# A nanobody against a clostridial heme-degrading domain

A protein surface that mixes charged and nonpolar groups poses an awkward chemical problem. A binder has to cover the nonpolar parts while giving every buried charge or backbone carbonyl a substitute for the water it loses. Here that surface is formed by helices and nearby loops of a heme-degrading domain-containing protein from an unclassified Clostridium, and the binder is a nanobody.

None of these nanobodies has been made or assayed, and all structures and binding effects are predictions.

Target sequence: MGEYERRLSELKQETEEIHFKRFLAEDAYKLGNRMVQAAMDKGVDLAVMIRVNQKMMFYFAFDGTDLNHERAVIRKSNVSDAFRCPSLKIFYELQQSGLTIKDRGRDPMEYLALGGAVPIYVEQAGIIGTICVSGMSHFEDHQFAVDCIKGYLAGSI

Starting nanobody: EVQLVESGGGLVQAGGSLRLSCAASGRISGIYKVGWFRQAPGKERTFVARIIVATDRTYYADSVKGRFTISRDNAKNTVYLQMNSLKPEDTAIYYCAALKLESAIYFKDYWGQGTQVTVSS

A model of the two together, with the target as the first chain:
């Protein structure tokens, strides 16, 4: 009971902090490459995708991934786009309610309610796209994406 | 390695004001957020305020909202906590903390040693 509420509360705080002042093609290139390098450093094989207004701005897939991983980042991103939130939030909501993505009116072949897709929120513009990974547990996929975004946004005091 | 040094604490009467400073030195690049926490005698350390470096967005505990303001002076590598309308319940050791990227995707918390704030009734 309190487990899902606690995790949803933590997720809300985390995602409210992740905002961009701007997000252009250059940012998709730089962030995407940072994510690939971080995956190499961690020793994991991932599919990495960044979409802006459903336009694919970045894609990279390691040798250890396959077409299922490519489909997974697309399907996770579809959840984030449709519900305007991280895909992990929808996972927790469905677990809490006992419902499926089909019960929420979405085709499971096109929507995957698992962690790994994080919205691109730009100040004064709102959500404009999605940053997504697949290749680890879906909880780790989510946290990896978030940590990479935080690292990209980090600066000097 | 980052070093955080708090200053500006002291004794003040209820209703008064103090401004705390958190000066950062060392390897100060790669910081995602900076915050203030406090620990009253016999109590657990609790969140007070934080600021996100990329956007300067600020967040506050309900108990201090409207009375405290966190801000940042990038030129001085310093974060401030302006505390107004102080109450005896604000009496605590105040700690500055920074969340810094150490490698790839690994973050570490850095903490100052704290500064005492005492609000007399």
């Amino acid at each position: 009971m309190g487990e899902y509420e606690r995790r949803l509360s933590e997720l809300k705080q985390e995602t409210e902090e992740i905002h961009f002042k701007r997000f252009l093609a250059e940012d998709a290139y730089k962030l995407g490459n940072r994510m690939v390098q971080a995956a190499m450093d961690k020793g994991v094989d991932l599919a990495v995708m960044i979409r802006v207004n459903q336009k694919m701005m970045f894609y990279f897939a390691f040798d250890g991934t396959d077409l299922n991983h490519e489909r997974a980042v697309i399907r996770k991103s579809n959840v984030s786009d449709a519900f305007r939130c991280p895909s992990l939030k929808i996972f927790y909501e469905l677990q809490q309610s006992g419902l499926t993505i089909k019960d929420r009116g979405r085709d499971p072949m096109e929507y995957l309610a698992l962690g790994g897709a994080v919205p691109i929120y730009v100040e004064q513009a709102g959500i404009i796209g999605t940053i997504c990974v697949s290749g680890m547990s879906h909880f780790e996929d989510h946290q990896f994406a978030v940590d990479c975004i935080k690292g990209y946004l980090a600066g000097s005091i | 390695e980052v070093q955080l040094v708090e200053s500006g604490g002291g004794l003040v009467q209820a209703g008064g004001s103090l401004r705390l400073s958190c000066a950062a030195s060392g390897r100060i690049s790669g910081i995602y957020k900076v915050g203030w926490f406090r620990q009253a005698p016999g109590k657990e350390r609790t969140f007070v305020a934080r600021i996100i470096v990329a956007t300067d967005r600020t967040y506050y505990a309900d108990s201090v909202k409207g009375r405290f303001t966190i801000s940042r002076d990038n030129a001085k590598n310093t974060v401030y906590l302006q505390m107004n309308s102080l109450k005896p319940e604000d009496t605590a050791i105040y700690y500055c903390a920074a969340l810094k990227l150490e490698s790839a995707i690994y973050f570490k918390d850095y903490w100052g040693q704290g500064t005492q704030v005492t609000v007399s009734s």

Residues are numbered sequentially along each chain, not by an antibody scheme. Every edit is in the nanobody, whose binding loops are CDR1, CDR2 and CDR3. Each round is compared with the current lead, initially the starting design.

## CDR1 and the target's tail

Problem: Round 1 makes the edit G30T in CDR1. What follows from giving glycine's position a side chain?

Solution: Predicted binding is essentially unchanged. Nanobody Gly30 forms a backbone-to-backbone hydrogen bond with target Gly155, near the end of the chain. Thr30 lacks that bond and only brushes target Ala154 and Gly155, which suggests that the bond matters little by itself. The starting design remains the current lead.

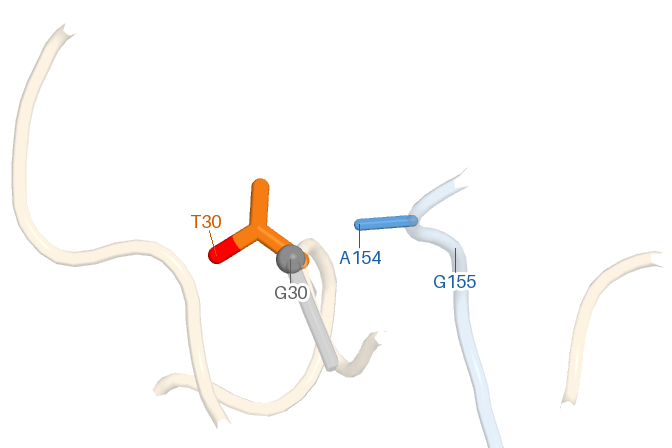
G30T is shown beside target Ala154 and Gly155, with the old residue in gray, the new one in orange and the target's residues in blue. In every panel, a dashed line is a polar contact in that particular model; the discussion ignores those that don't recur across predictions.

## Contacts across the binding face

Problem: Round 2 combines R50N and T55V in CDR2 with L101I in CDR3. How does this variant fare?

Solution: It is predicted to bind much worse and cannot be placed reliably on the target. In the current lead, Arg50 forms a salt bridge with target Glu17 and touches Gln13. Thr55 rests against target His19 and Glu123, and Leu101 against target Gly151. Asparagine is too short and lacks the charge to replace that salt bridge, a plausible cost, although the other edits may contribute. None is kept.

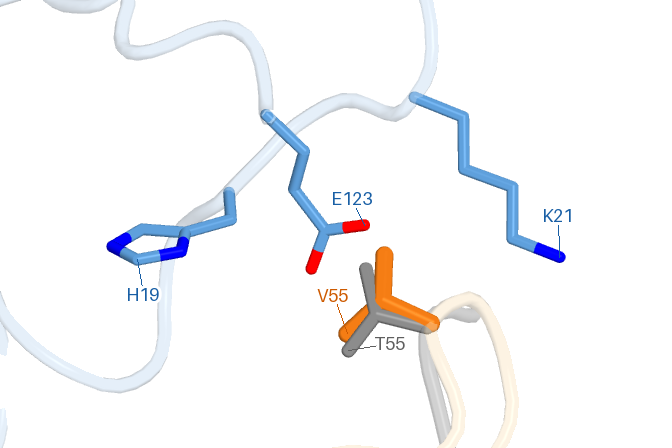
T55V is shown near target His19, Lys21 and Glu123, with the variant overlaid on the earlier pose.

Problem: What happens in round 3, with S29T near CDR1's start, V34E at its end and Y106N in CDR3?

Solution: Predicted binding is much weaker, and the edits are dropped. Val34 had lain against target Ile157, and Ser29 had grazed target Gly155 and Ser156. Neither replacement keeps a lasting contact, and position 106 has none before or after. Nanobody Gly30 and Ile31 also lose their backbone bonds to target Gly155, and Ile31 leaves target Ile157. A charge at position 34, which usually faces a nanobody's core, may unsettle the loop.

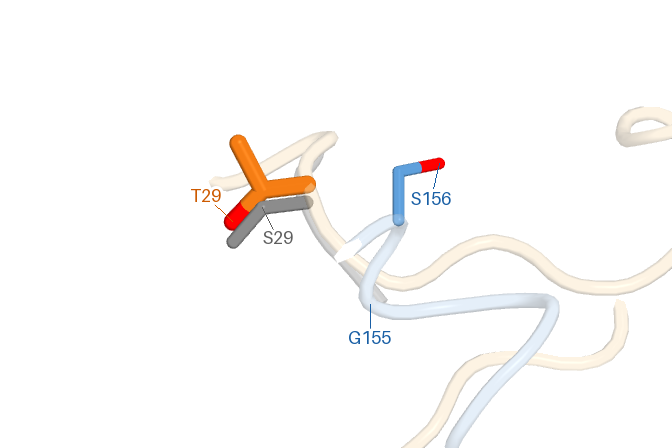
S29T is shown with target Gly155 and Ser156.

Problem: Round 4 pairs I31S and Y32K in CDR1 with Y59H in CDR2. What do these more polar residues do?

Solution: They are predicted to weaken binding sharply, leaving no dependable model of the complex. Ile31 had bonded to target Gly155 and touched Ile157. Tyr32 had hydrogen-bonded to the backbone of target Glu17 while lying against Lys150 and Leu153. Tyr59 had bonded to the backbone of target Glu16 and touched Glu17. Replacing a ring with a positive charge beside target Lys150 could be costly, but the edits cannot be separated. The current lead stands.

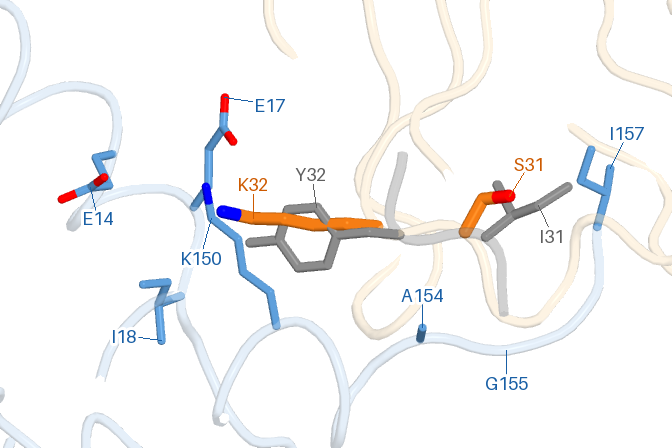
Y32K and I31S are overlaid on the earlier pose near target Glu17, Lys150, Gly155 and Ile157.

Problem: In round 5, CDR1 receives G30H and K33Y, and CDR2 receives R57T. What is the effect?

Solution: Predicted binding is greatly reduced, and the nanobody's position becomes uncertain. Besides changing Gly30, the edits remove Lys33, which pairs with target Glu17, and Arg57, which pairs with target Glu123 and hydrogen-bonds to His19. Neutral replacements cannot form these salt bridges, so the target's acids may be left poorly matched. The variant is set aside.

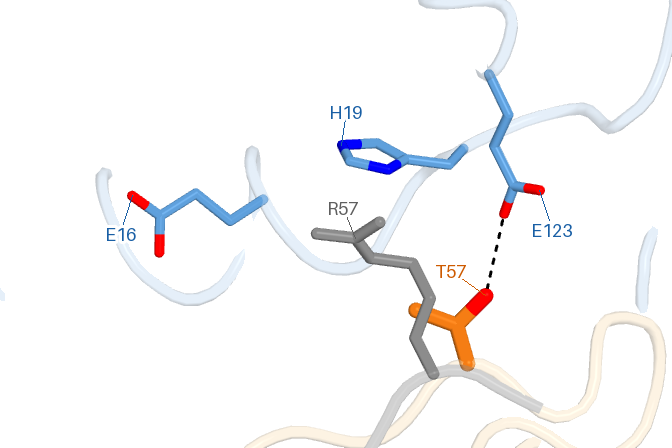
R57T is shown with target Glu16, His19 and Glu123.

Problem: Round 6 edits each loop in turn, with G30Y, I52W and L101I. How does the design respond?

Solution: It is predicted to bind far worse, with no trustworthy arrangement on the target. In the current lead, Gly30 meets target Gly155, Ile52 lies against target Glu17, and Leu101 covers target Gly151. The large rings might crowd these close approaches, and isoleucine's branch near the backbone could alter the fit over glycine. No single cause is isolated, and nothing carries forward.

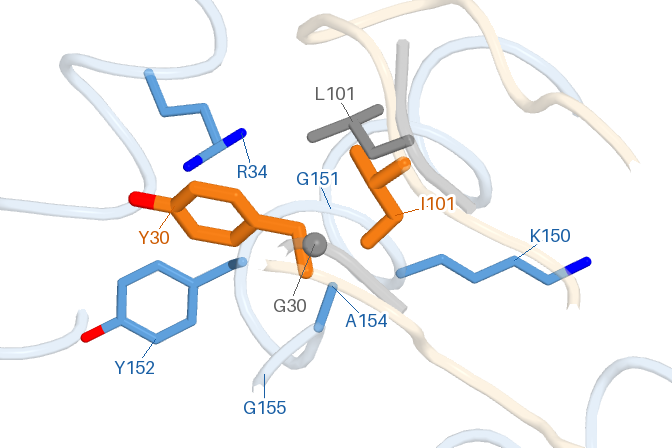
G30Y and L101I are overlaid on the earlier pose near target Arg34, Gly151 and Gly155.

Problem: What comes of round 7, which joins S29G near CDR1's start to A104Y and I105V in CDR3?

Solution: Predicted binding is again much weaker, and no reliable complex emerges. Ser29 had little contact to lose. Ala104, however, sits against target Ala38, where tyrosine may not fit, and Ile105 spans target Phe144, Asp147 and Cys148, which the shorter valine might cover less well. The current lead is retained.

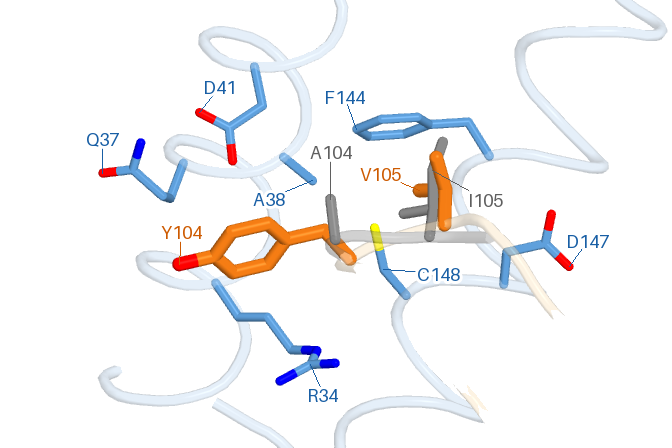
I105V and A104Y are shown near target Ala38, Phe144, Asp147 and Cys148.

Problem: Round 8 shrinks a nonpolar residue in each loop through I28V, I52V and F107L. How is binding affected?

Solution: The edits are predicted to weaken binding greatly and are discarded. Val28 still skims target Gly155, Ser156 and Ile157, Val52 still meets target Glu17, and Leu107 still reaches target Asp147 and Lys150. Elsewhere, nanobody Ile105 loses target Asp147. Smaller side chains may fill the interface less snugly, but the contacts do not explain so large a drop.

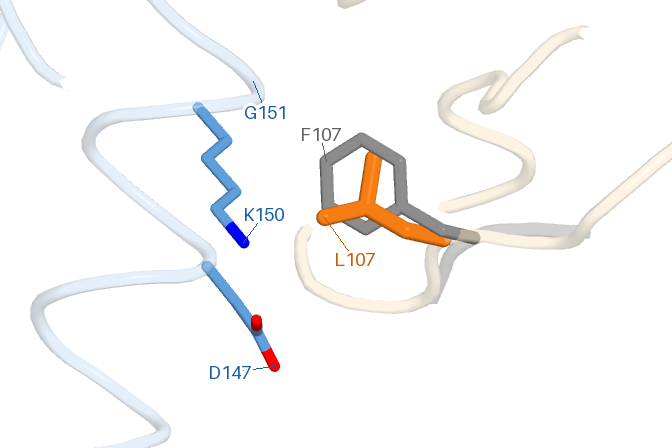
F107L is shown with target Asp147, Lys150 and Gly151.

Problem: Round 9 brings I28T and G30R into CDR1 and Y106K into CDR3. What does the combination do?

Solution: Predicted binding is improved, and the variant becomes the current lead with all three edits. Thr28 skims the target's tail as isoleucine did, and Lys106, like tyrosine, has no lasting contact. Arg30 keeps the backbone bond to target Gly155 but brings its charge near target Arg34, which would normally be unfavorable. These contacts do not account for the gain, and no single edit can be credited.

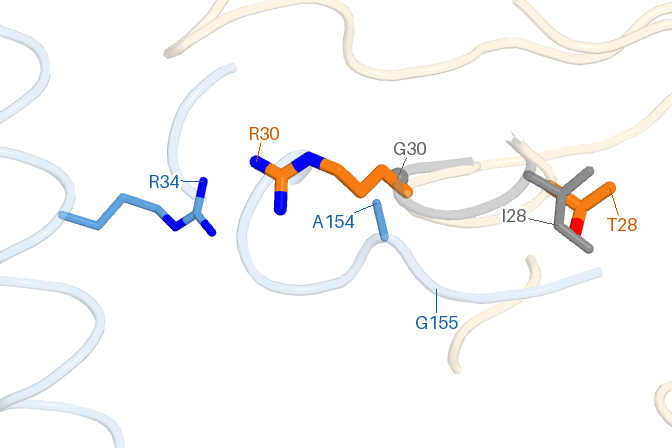
G30R and I28T are shown near target Arg34, Ala154 and Gly155.

## Around target Glu17

Problem: Round 10 changes only CDR1, with Y32R. What happens when arginine replaces the ring?

Solution: The variant is predicted to bind much worse and has no well-defined placement. Tyr32 had linked two parts of the site, bonding to the backbone of target Glu17 and resting against Lys150 and Leu153. Arginine can donate hydrogen bonds, but it lacks the aromatic surface and would add positive charge near target Lys150. This lone edit suggests that tyrosine's mixed chemistry suits the spot, and Tyr32 stays.

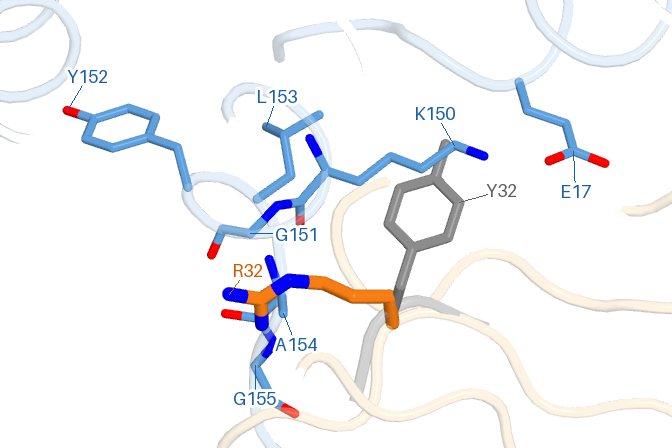
Y32R is overlaid on the earlier pose near target Glu17, Lys150 and Leu153.

Problem: How does round 11 turn out, with I52V and R57S in CDR2 and I105F in CDR3?

Solution: Predicted binding falls steeply, and the modelled complex is unreliable. In the current lead, Ile52 touches target Glu17, Arg57 lies along target His19 and Glu123, and Ile105 meets target Phe144 and Asp147. The CDR2 edits shorten contacting side chains, while phenylalanine may be too bulky for the CDR3 patch. Their shares are unknown, and all are left behind.

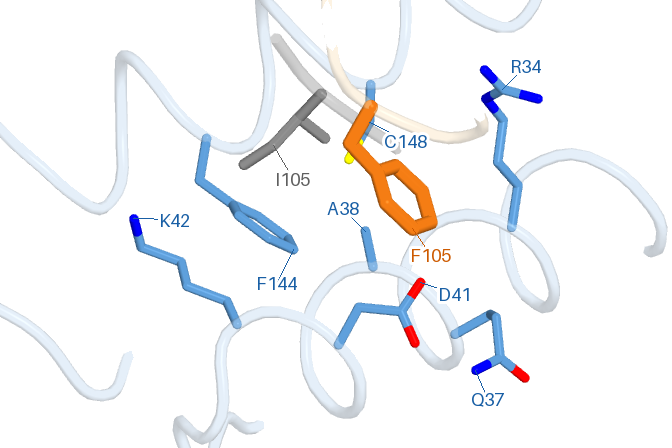
I105F is shown near target Ala38, Phe144 and Cys148.

Problem: Round 12 makes Y59G in CDR2. What does removing the whole side chain do?

Solution: It is predicted to strengthen binding, and Gly59 joins the current lead. Tyrosine's hydrogen bond to the backbone of target Glu16 disappears, as does its contact with Glu17. However, nanobody Arg57 now bonds to that Glu16 backbone, and nanobody Tyr32 touches and hydrogen-bonds to target Glu17 itself. Meanwhile, nanobody Arg30 and Ile31 lose their bonds to target Gly155, and Ile31 leaves target Ile157. Removing the ring may let the nanobody settle more favorably around the glutamates.

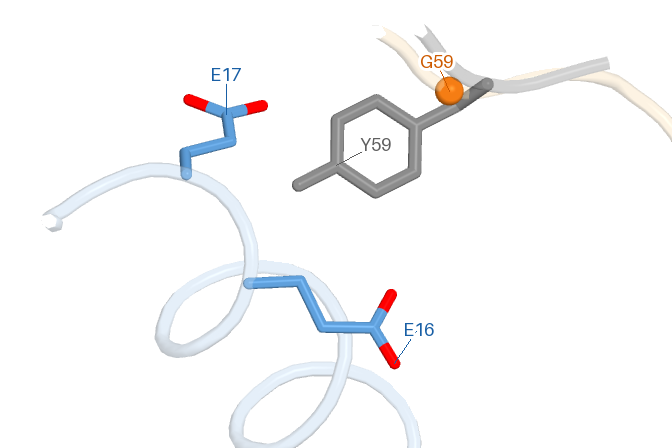
Y59G is shown with target Glu16 and Glu17.

Problem: Round 13 tries R57S alone in CDR2. How does serine compare with arginine?

Solution: The serine variant is predicted to bind worse. Arg57 had bonded to the backbone of target Glu16 and lain against His19, whereas Ser57 only grazes target Glu16. Nanobody Tyr32 gains a bond to the backbone of target Glu17, apparently not enough to compensate. Arginine's reach and hydrogen-bond donors seem useful here, and it stays.

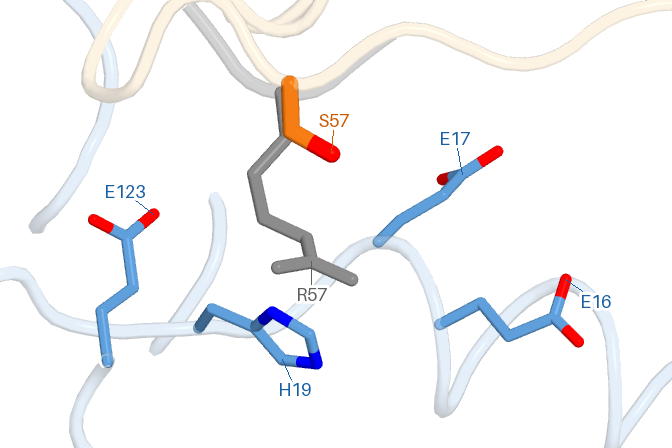
R57S is shown with target Glu16, Glu17, His19 and Glu123.

## The rim and the nonpolar patch

Problem: What is the effect of round 14, which lengthens a polar CDR3 residue with S103Q?

Solution: Predicted binding is about the same. Neither serine nor glutamine holds a contact with the target, so the extra length probably just extends into water. The current lead keeps Ser103.

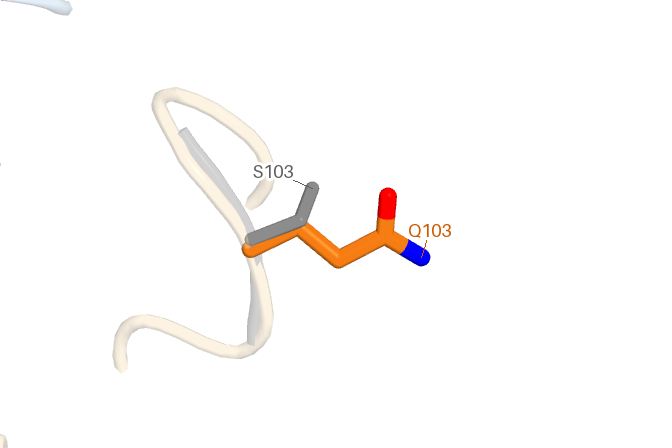
S103Q is shown with no target residue close enough to be drawn.

Problem: Round 15 returns to CDR1 with R30L. What follows from removing the charge?

Solution: The edit leaves predicted binding practically unchanged. The like-charge approach to target Arg34 is gone, and Leu30 lightly touches target Ala154 and Gly155. Nanobody Lys33 adds close contact with target Glu17, and nanobody Phe107 with target Asp147, without a net gain. Position 30 appears not to need its charge, though the current lead keeps Arg30.

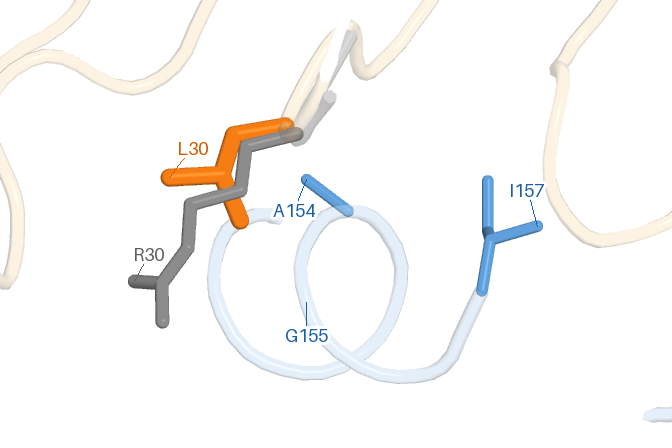
R30L is shown with target Ala154, Gly155 and Ile157.

Problem: Round 16 makes a conservative edit in each loop: R30K, T55V and I105L. How do they fare together?

Solution: Predicted binding is much weaker, so none is adopted. Lys30 leaves target Arg34 and brushes Ala154 and Gly155. Val55 presses against target Phe20, Lys21 and Glu123, where threonine made only glancing contacts. Leu105 keeps isoleucine's partners and adds target Ala38, which nanobody Ala104 loses. Nanobody Tyr32 shifts its bond from target Glu17's side chain to its backbone. Nanobody Arg57 gains a salt bridge to target Glu123, and nanobody Leu101 reaches target Ala154. Valine may shield charged groups from water, but the contacts give no clear explanation.

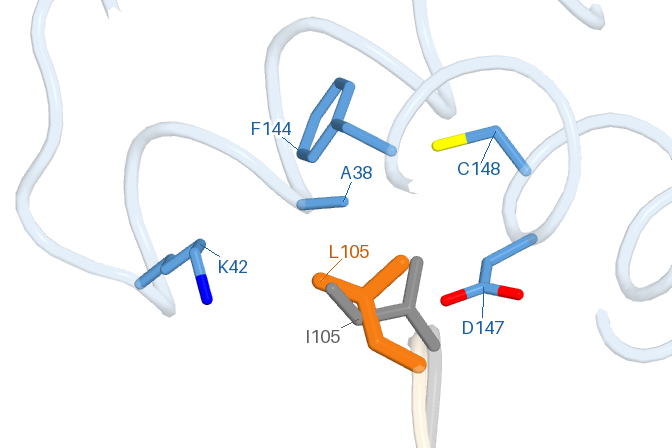
I105L is shown with target Ala38, Phe144, Asp147 and Cys148.

## The whole interface

The best design overall comes from round 12. It carries I28T, G30R, Y59G and Y106K, is predicted to bind far better than the start, and has a confidently modelled interface.

Final nanobody: EVQLVESGGGLVQAGGSLRLSCAASGRTSRIYKVGWFRQAPGKERTFVARIIVATDRTGYADSVKGRFTISRDNAKNTVYLQMNSLKPEDTAIYYCAALKLESAIKFKDYWGQGTQVTVSS

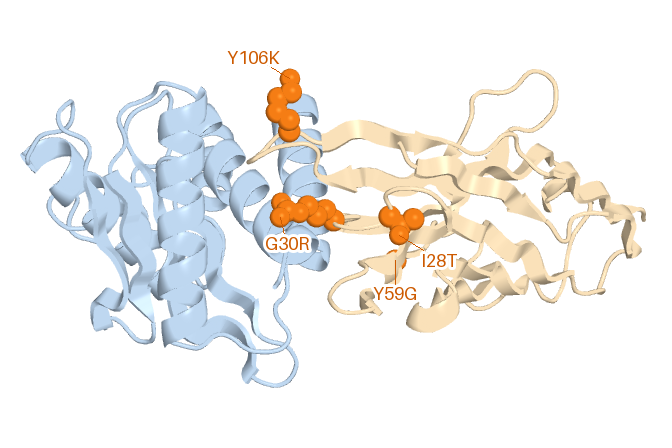
The final complex is shown with the target in pale blue, the nanobody in pale orange and the side chains that differ from the start as orange spheres.

The predictions favor a binder that surrounds target Glu17, with positive side chains at nanobody positions 33 and 50 and isoleucine at 52. Tyrosine at 32 bonds to that glutamate while covering target Lys150 and Leu153, and Ala54 also meets that leucine. Position 57 favors a long hydrogen-bond donor reaching target Glu16 and His19, and position 59 favors glycine over tyrosine.

In CDR3, the favored designs keep closely fitted nonpolar residues: Leu101 on target Gly151, Ala104 on target Ala38 with a backbone bond to Arg34, Ile105 on target Phe144, Asp147 and Cys148, and Phe107 on target Lys150. Nanobody positions 30 and 103 tolerate the single edits tried.

The clearest things to avoid are arginine at 32 and serine at 57, each predicted to weaken binding on its own. Combined edits also argue, less specifically, against removing the charges around target Glu17 or resizing the fitted nonpolar residues.